# Side-chain substitutions in an antibody Fv against the toxin CcdB

The starting design is an antibody Fv modelled against the toxin CcdB from Azospirillaceae, with CDR-H1 on a patch of β-strands and CDR-H3 and VL against nearby loops. All structures and binding outcomes here are computed predictions, not measurements.

Target sequence: MRHLDVCINPDAAGSPDHPVPYLLVVQGDHVEVATSRVVIPLARLHPGSPVARELTPVVEVAGERLVVMSPLIAGIPVRDIGPAVASLTERHSEIRRAIDVLTGDF

Starting design: VH: EVQLVQSGAEVKKPGESLKISCKGSGYTFIFSDIGWVRQMPGKGLEWMGIINNGFSDTRYSPSFQGQVTISADKSITTAYLQWSSLKASDTAMYYCARIIPIPPLLIVHWGQGTLVTVSS VL: DIVMTQTPLSSPVTLGQPASISCRSSQSVVNEFGVNYLYWLQQRPGQPPRLLIYEASNRKSGVPDRFSGSGAGTDFTLKISRVEAEDVGVYYCMQALQFPLTFGGGTKVEIK

Computed backbone of the complex, before any changes:
């Protein structure tokens, strides 16, 4: 899995009700940690979803609109990350901006 | 497959301490809240409190504030419910429940329950 | 605390007949976006609870379509169109609009 891969969340597999169908890999490709990756959950857009201008942007994956839940960024075990099914490399600047806002750059 | 496995039944006397556990597997522990629910014999369900496993932030229902301690150890994906001094009125079934704290807040999995019996 | 009141307390039902369970909240469980934070759970004898309905009317995946939820604001209903033997148990409504989360008192569904 590579930087800005959109991976299946195994927790959501077989559960269309699950609010987080995907995990976005935000760890740089040159950071070689064999056992974990830094991810951001991609959550289904819902009327009560927190959508902030730059912190939690909305993206589209497989025709579905998803919220980049940047405040839930975390390092997780590779075994908890499913296969890659898309990439957000063309949204690189928006994702980078969201992380910058999260970490104090405005 | 997601599982929440609780520790076994307990028989205790008033004044004793107790710590029961809820071990999660098959999901990313830090992305979920764990709630504890009491069911007294023949009674309904009551929320005791909720812990966010990522930040170990705990919120207690008012009637349970100061009565129990809810904690987690994310290195072994386990949440805990703890009493410093049990009372006979603590006799109940205790469930842990996994909550995805993203709208629409879903209670997605339950532990099998831990029966706690407190009697002289 | 939002108080949840269920009626009836007990609902004995002939197999294949409908059951209807009412839940009223002491205050609105609707957020500023019109979402009803109202949930229905089932507890079969000797088992933990399970989620049936979320946001008043959405069936969780895997829940039979004989279960339906309706209502808004403070008044909600769970219906079982044709009760089967496996539906015996206690049904709870729950609000998740504000902490503490609160349950209704439960409604026992049993075969007569």
């Amino acid at each position: 899995m590579r930087h800005l891969d959109v991976c299946i969340n195994p927790d959501a597999a077989g559960s269309p009700d699950h609010p987080v169908p995907y995990l976005l890999v935000v760890q740089g490709d040159h950071v070689e940690v064999a056992t974990s990756r830094v991810v951001i959950p991609l959550a289904r857009l819902h009327p009560g979803s927190p959508v902030a201008r730059e912190l939690t942007p909305v993206v589209e994956v497989a025709g579905e609109r998803l919220v980049v839940m940047s405040p839930l960024i975390a390092g997780i075990p590779v075994r908890d990350i499913g296969p890659a099914v898309a990439s957000l490399t063309e949204r690189h600047s928006e994702i980078r901006r969201a992380i910058d806002v999260l970490t104090g750059d405005f | 497959e997601v599982q929440l496995v609780q520790s076994g039944a307990e028989v205790k006397k008033p004044g004793e301490s107790l710590k029961i556990s809820c071990k999660g597997s098959g999901y990313t522990f830090i992305f979920s809240d764990i709630g504890w629910v009491r069911q007294m014999p023949g009674k309904g369900l009551e929320w005791m409190g909720i812990i966010n496993n990522g930040f170990s932030d705990t919120r207690y229902s008012p009637s349970f504030q100061g009565q129990v301690t809810i904690s987690a150890d994310k290195s072994i994906t386990t949440a805990y419910l703890q009493w410093s001094s049990l009372k006979a009125s603590d006799t109940a079934m205790y469930y842990c429940a996994r909550i995805i704290p993203i709208p629409p807040l879903l209670i997605v999995h339950w532990g099998q329950g831990t029966l706690v019996t407190v009697s002289s | 605390d939002i108080v949840m009141t269920q009626t009836p307390l007990s609902s004995p039902v002939t197999l294949g007949q409908p059951a209807s369970i009412s839940c009223r909240s002491s205050q609105s469980v609707v957020n500023e976006f019109g979402v009803n934070y109202l949930y229905w759970l089932q507890q079969r004898p000797g088992q933990p609870p399970r989620l049936l309905i979320y946001e008043a009317s959405n069936r969780k995946s895997g829940v039979p379509d004989r279960f339906s939820g309706s209502g808004a604001g403070t008044d909600f209903t769970l219906k079982i169109s044709r009760v089967e033997a496996e539906d015996v148990g206690v049904y709870y409504c729950m609000q998740a609009l504000q902490f503490p989360l609160t349950f209704g008192g439960g409604t026992k569904v049993e075969i007569k």

Numbering is sequential along each chain. Binder residues carry VH or VL, and residues without a chain label belong to CcdB.

On the strands, VH F31 lies against V39, P41, A74 and I76, with VH T28 also on I76. VH R98 forms a salt bridge with D11, which VH Y27 also touches. In the loops, VH I100 covers H18 and P19, and VH I102 spans P19 and L72. D17 takes hydrogen bonds from VL Y54 and VL S61 and rests against VH L106. H46 meets VH P103, VH P104 and VL V35 and hydrogen-bonds to VL E55, while VL F33 covers P47 and G48. This design is the first template, and only a mutant predicted to bind better replaces it.

## VH F31K with VL F33L/Y54F/R59L

With these four substitutions, the binder is predicted to hold the target far less firmly. No reliable pose emerges, so we have only the old contacts to reason from. VH K31 would bring charge to a hydrophobic patch, and VL F54 lacks the hydroxyl for bonding to D17. Either could hurt, though neither is isolated.

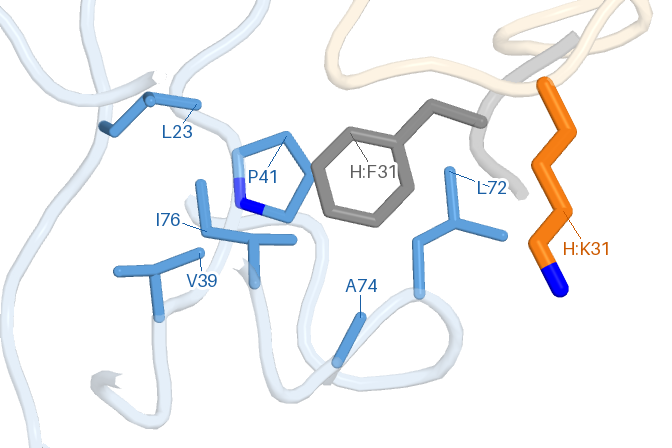
VH F31K beside V39, P41, A74 and I76, with the old side chain gray, the new one orange and target residues blue. Only one of the repeated predictions is pictured each time, with dashes for its possible hydrogen bonds; the discussion ignores those that don't recur across predictions.

## VL Y54K/E55N

The computed outcome of VL Y54K/E55N is a large loss of binding. The original pair hydrogen-bonds to D17 and H46, and the mutant cannot be placed with confidence. Lysine might seem a good partner for D17, but charge apparently cannot make up for losing the tyrosine and glutamate together.

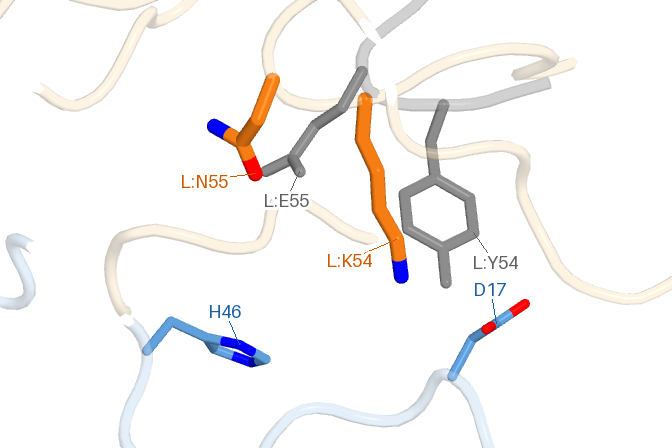
VL Y54K/E55N with target D17 and H46.

## VH T28Y/I100T

Per the model, VH T28Y/I100T probably leaves recognition intact. VH Y28 loses I76 and finds no lasting partner, while VH T100 still covers H18 and P19, and VH I102 picks up V20. Both substituted positions seem to have some latitude.

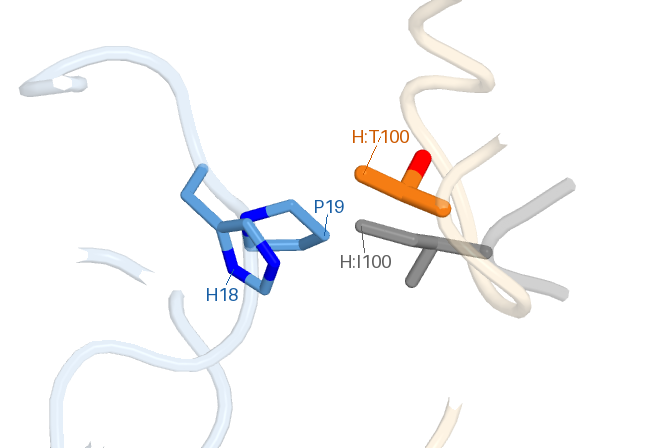
VH I100T with target H18 and P19.

## VH F31V

The VH F31V mutant should bind about as well as the template. Valine gives up the ring's packing across the strands and only grazes L72, the pose shifts, and VL V35 leaves H46. For all its contacts, the ring appears dispensable.

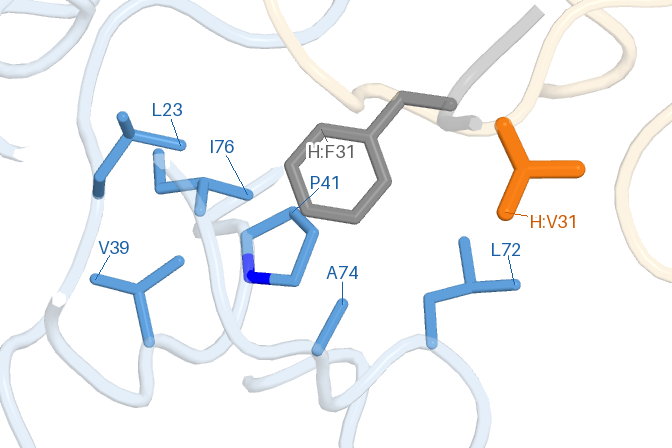
VH F31V near target V39, P41, L72 and A74.

## VH I30P/R98L/P104A with VL R59G

Following these substitutions, the modelled complex shows severely impaired binding. The pose is uncertain, but in the template VH I30 and VL R59 only brush the target, whereas VH P104 touches H46 and VH R98 pairs with D11. The lost salt bridge is my first suspect, although a new proline could also distort CDR-H1.

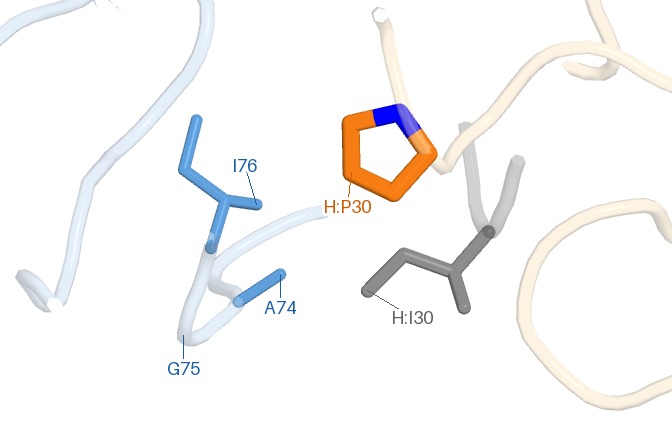
VH I30P near target A74, G75 and I76.

## VH F31I/P103W

With VH F31I/P103W, the binder is expected to hold the target much less firmly. There is no dependable structure to inspect. Since valine is tolerated at VH 31, the likelier culprit is tryptophan, which may be too bulky for the proline's place against H46.

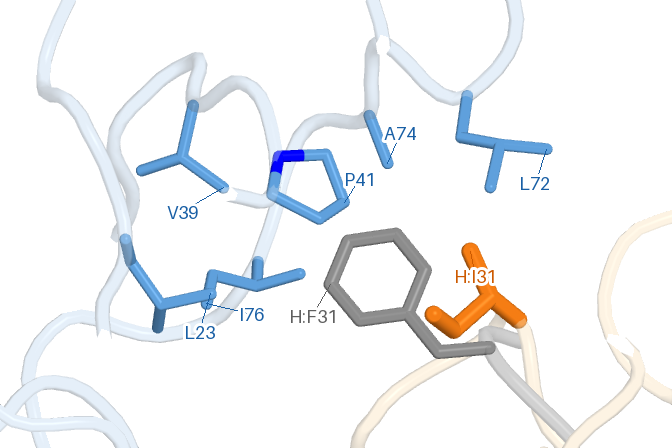
VH F31I near target V39, P41, A74 and I76.

## VH R98L

The predicted result of VH R98L alone is a large loss of binding. Leucine cannot form the salt bridge to D11, and the Fv no longer settles into a clear pose. This substitution would be enough to account for the loss in the earlier mutant that contains it.

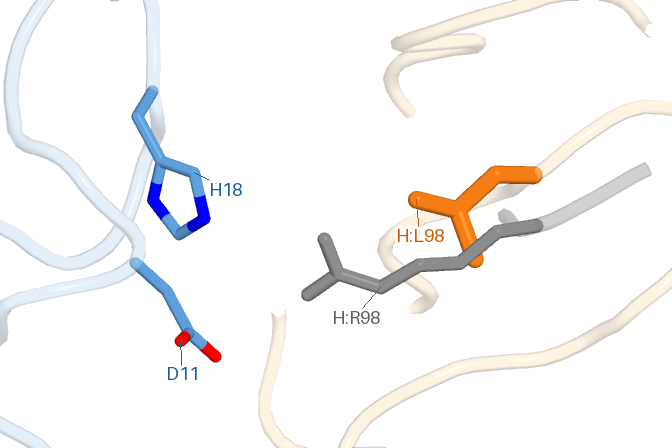
VH R98L with target D11 and H18.

## VH I100L/I102F with VL S61T/L101W

According to the model, this combination probably enhances recognition. VH F102 keeps P19 and L72 and adds V20 and M69, suggesting that the ring fills this hydrophobic site better. VH L100 and VL T61 preserve their predecessors' contacts, and VL 101 stays off the target. Elsewhere, VH T28 gains a hydrogen bond to D80 and VL K60 a salt bridge to D17. The credit cannot be divided, and all four substitutions enter the template.

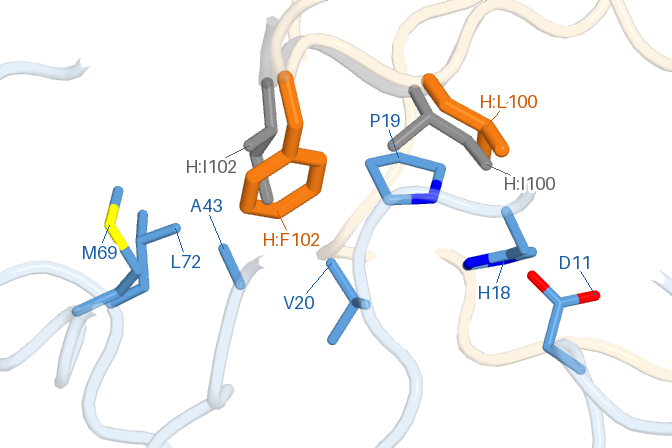
VH I100L/I102F among target H18, P19, V20, M69 and L72.

## VH F102I with VL F33V/V35I/E55T

This mutant is predicted to bind far less tightly than the new template. It removes the rings that cover the V20 and M69 site and the P47 loop, along with the glutamate that bonds to H46. The damage may be cumulative, but without a trustworthy pose that remains a guess.

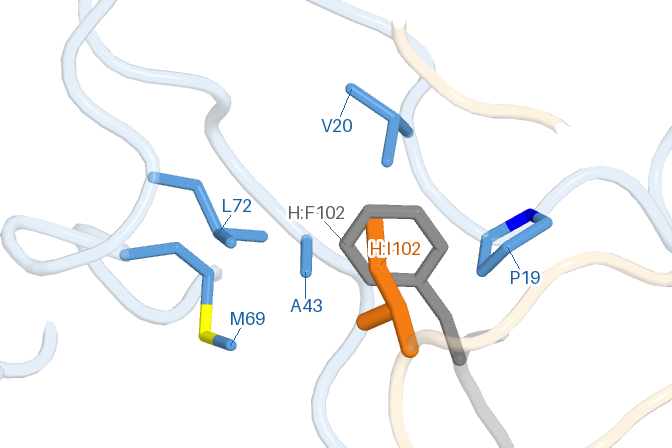
VH F102I among target P19, V20, M69 and L72.

## VL F33W/V35T

After VL F33W/V35T, the computed complex shows impaired binding. Tryptophan covers P47 and G48 as phenylalanine does, but threonine scarcely reaches H46 and P47, where valine sits closely. Swapping a methyl for a hydroxyl plausibly weakens that packing, and a renewed contact between VH T28 and I76 does not compensate.

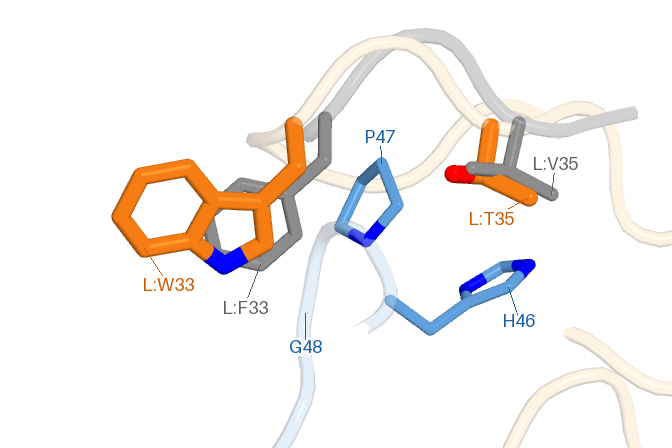
VL F33W/V35T with target H46, P47 and G48.

## VH R98E/L100I

With VH R98E/L100I, the modelled binder holds the target less firmly. VH I100 keeps H18 and P19, but VH E98 puts a negative charge beside D11, so repulsion is the likely cause. Nearby packing rearranges, and VH T28 loses its bond to D80. The loss is smaller than with VH R98L, though the templates differ.

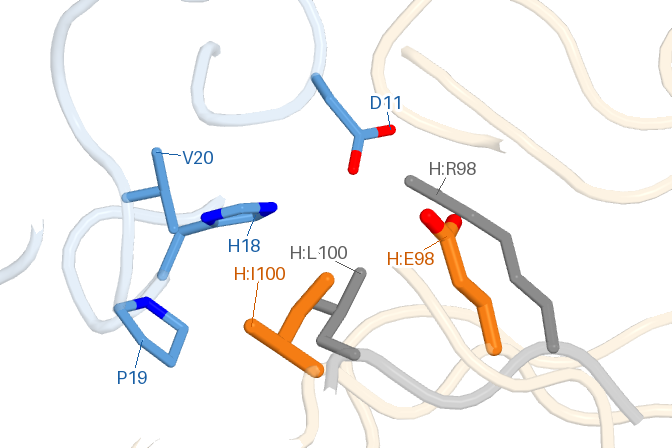
VH R98E/L100I with target D11, H18, P19 and V20.

## VH T28I

The computed effect of VH T28I on binding is essentially nil. Isoleucine trades the hydrogen bond to D80 for packing against L23, I76 and D80, while VH F31 exchanges I76 for L72. It looks like an even trade, and the template keeps threonine.

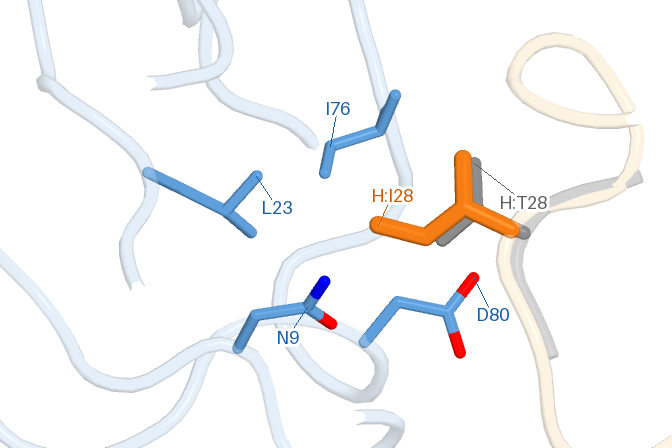
VH T28I among target N9, L23, I76 and D80.

## VH T28I/P103L

Per the model, VH T28I/P103L probably improves recognition. VH I28 packs as it does alone, while VH L103 keeps the proline's contact with H46 and extends to G48. Because VH T28I is neutral by itself, the gain points to the leucine, at least in this pairing. Some packing on I76, M69 and H46 is lost elsewhere. Both substitutions join the template.

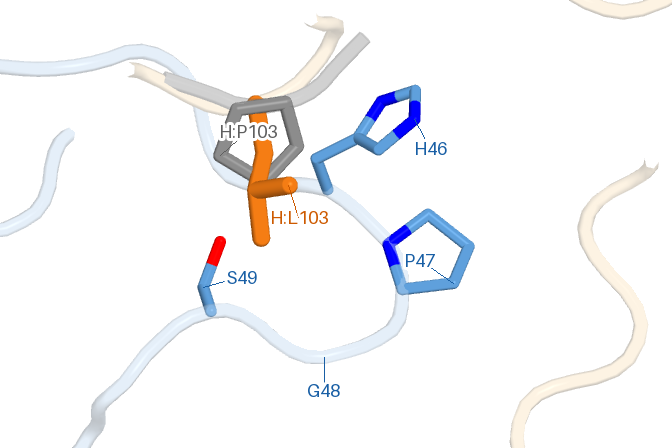
VH P103L beside the target loop from H46 to S49.

## VH L103F with VL Y54P

This pair is expected to bind much less tightly than the template. No convincing pose is found. Proline removes the tyrosine's packing on D17 and may strain the framework just before CDR-L2, while phenylalanine may crowd H46, as I suspect tryptophan does.

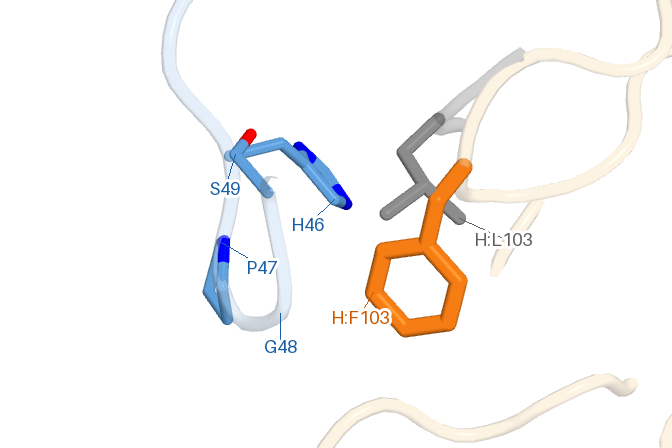
VH L103F laid onto the template's pose, beside target H46 to S49.

## VH D33W/L103P with VL F33Y/T61S

Following these substitutions, predicted binding is impaired. VL Y33 and VL S61 retain the existing contacts, and VH 33 has no stable partner before or after. VH P103 loses G48, which makes this reversion the most plausible cause, even though VH F102 regains M69.

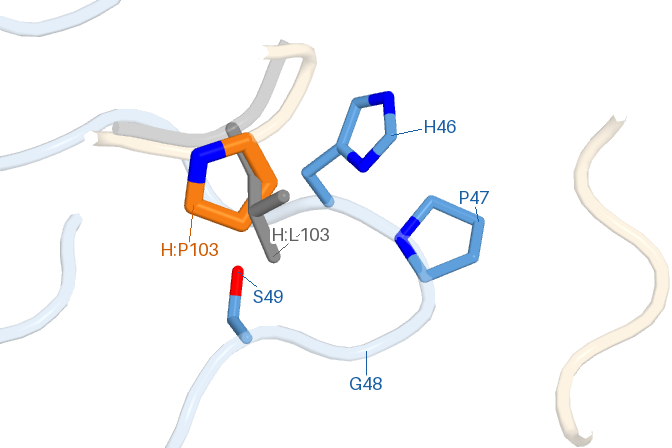
VH L103P with target H46, P47, G48 and S49.

## VH L103V

With VH L103V, the binder is predicted to hold the target less firmly. Valine touches H46 but falls short of G48, and the hydrogen bond from VL E55 to H46 disappears. Hydrophobicity alone seems insufficient here without leucine's reach.

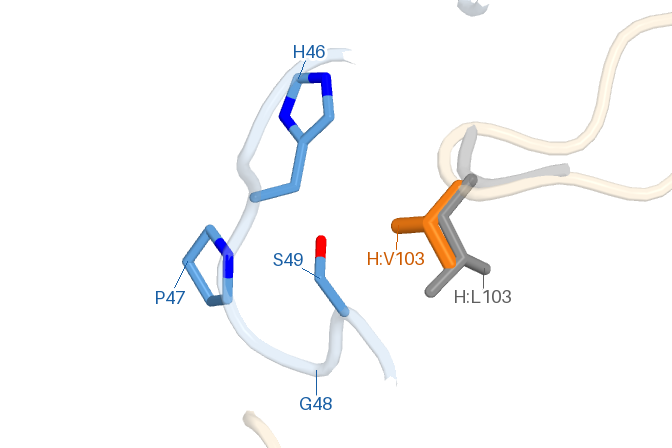
VH L103V beside target H46 to S49.

## VH F31W with VL T61S

The modelled outcome of VH F31W with VL T61S is no appreciable change in binding. Tryptophan extends from P41 and A74 to L23, V39 and L72 and hydrogen-bonds to the L72 backbone, while VH I28 loses L23. VL S61 keeps the bonds to D17. As with valine, the extent of packing at VH 31 is a poor guide to the outcome, and the template stands.

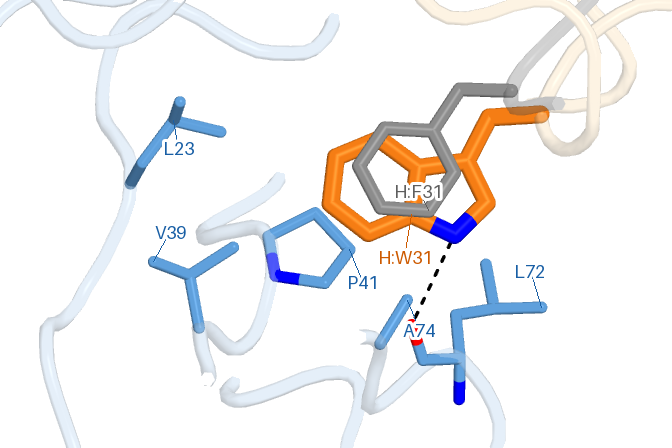
VH F31W among target L23, V39, P41, L72 and A74.

## VH V108D

In the model, VH V108D probably enhances recognition. Neither side chain makes a persistent contact with CcdB, so direct contacts do not explain the gain. Elsewhere, VH Y27 regains D11, VH F102 regains M69 and VH F55 meets L72. Aspartate may adjust the base of CDR-H3, though that is conjecture. The substitution is kept.

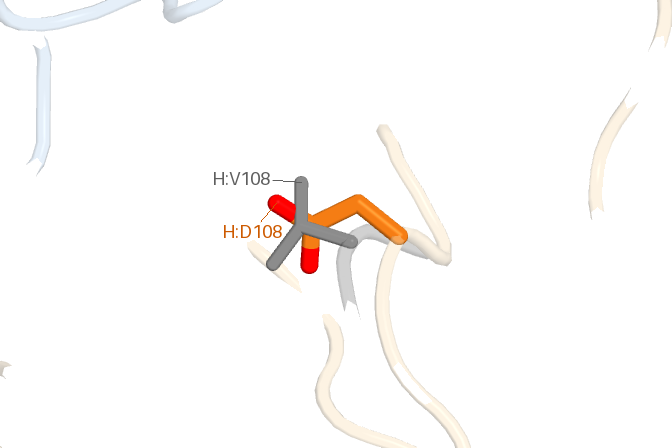
VH V108D, with no target residue close enough to draw.

## The resulting design and what CcdB wants

The best design carries VH T28I/I100L/I102F/P103L/V108D and VL S61T/L101W. Its interface is confidently modelled, and it is predicted to bind far better than the start.

Final design: VH: EVQLVQSGAEVKKPGESLKISCKGSGYIFIFSDIGWVRQMPGKGLEWMGIINNGFSDTRYSPSFQGQVTISADKSITTAYLQWSSLKASDTAMYYCARILPFLPLLIDHWGQGTLVTVSS VL: DIVMTQTPLSSPVTLGQPASISCRSSQSVVNEFGVNYLYWLQQRPGQPPRLLIYEASNRKTGVPDRFSGSGAGTDFTLKISRVEAEDVGVYYCMQALQFPWTFGGGTKVEIK

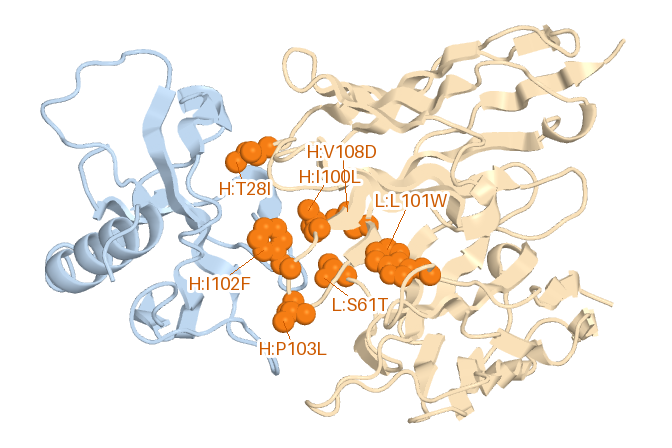
The final complex, with CcdB pale blue, the binder pale orange and side chains that differ from the start as orange spheres.

The predictions favor an interface built on CDR-H3, with arginine at VH 98 to pair with D11 and leucine at VH 103 to span H46 and G48. Aspartate at VH 108 helps, apparently indirectly. On the less direct evidence of combined substitutions, they also favor phenylalanine at VH 102 against P19, V20, M69 and L72, the hydrogen bonds from VL Y54 to D17 and VL E55 to H46, and an aromatic VL 33 with a nonpolar VL 35 over P47.

VH 28, VH 31 and VH 100 accept several uncharged side chains, and either serine or threonine at VL 61 bonds to D17. The predictions argue against removing or reversing the charge facing D11 and against shortening VH 103. More tentatively, they disfavor an aromatic ring at VH 103 and stripping D17 and H46 of their polar partners.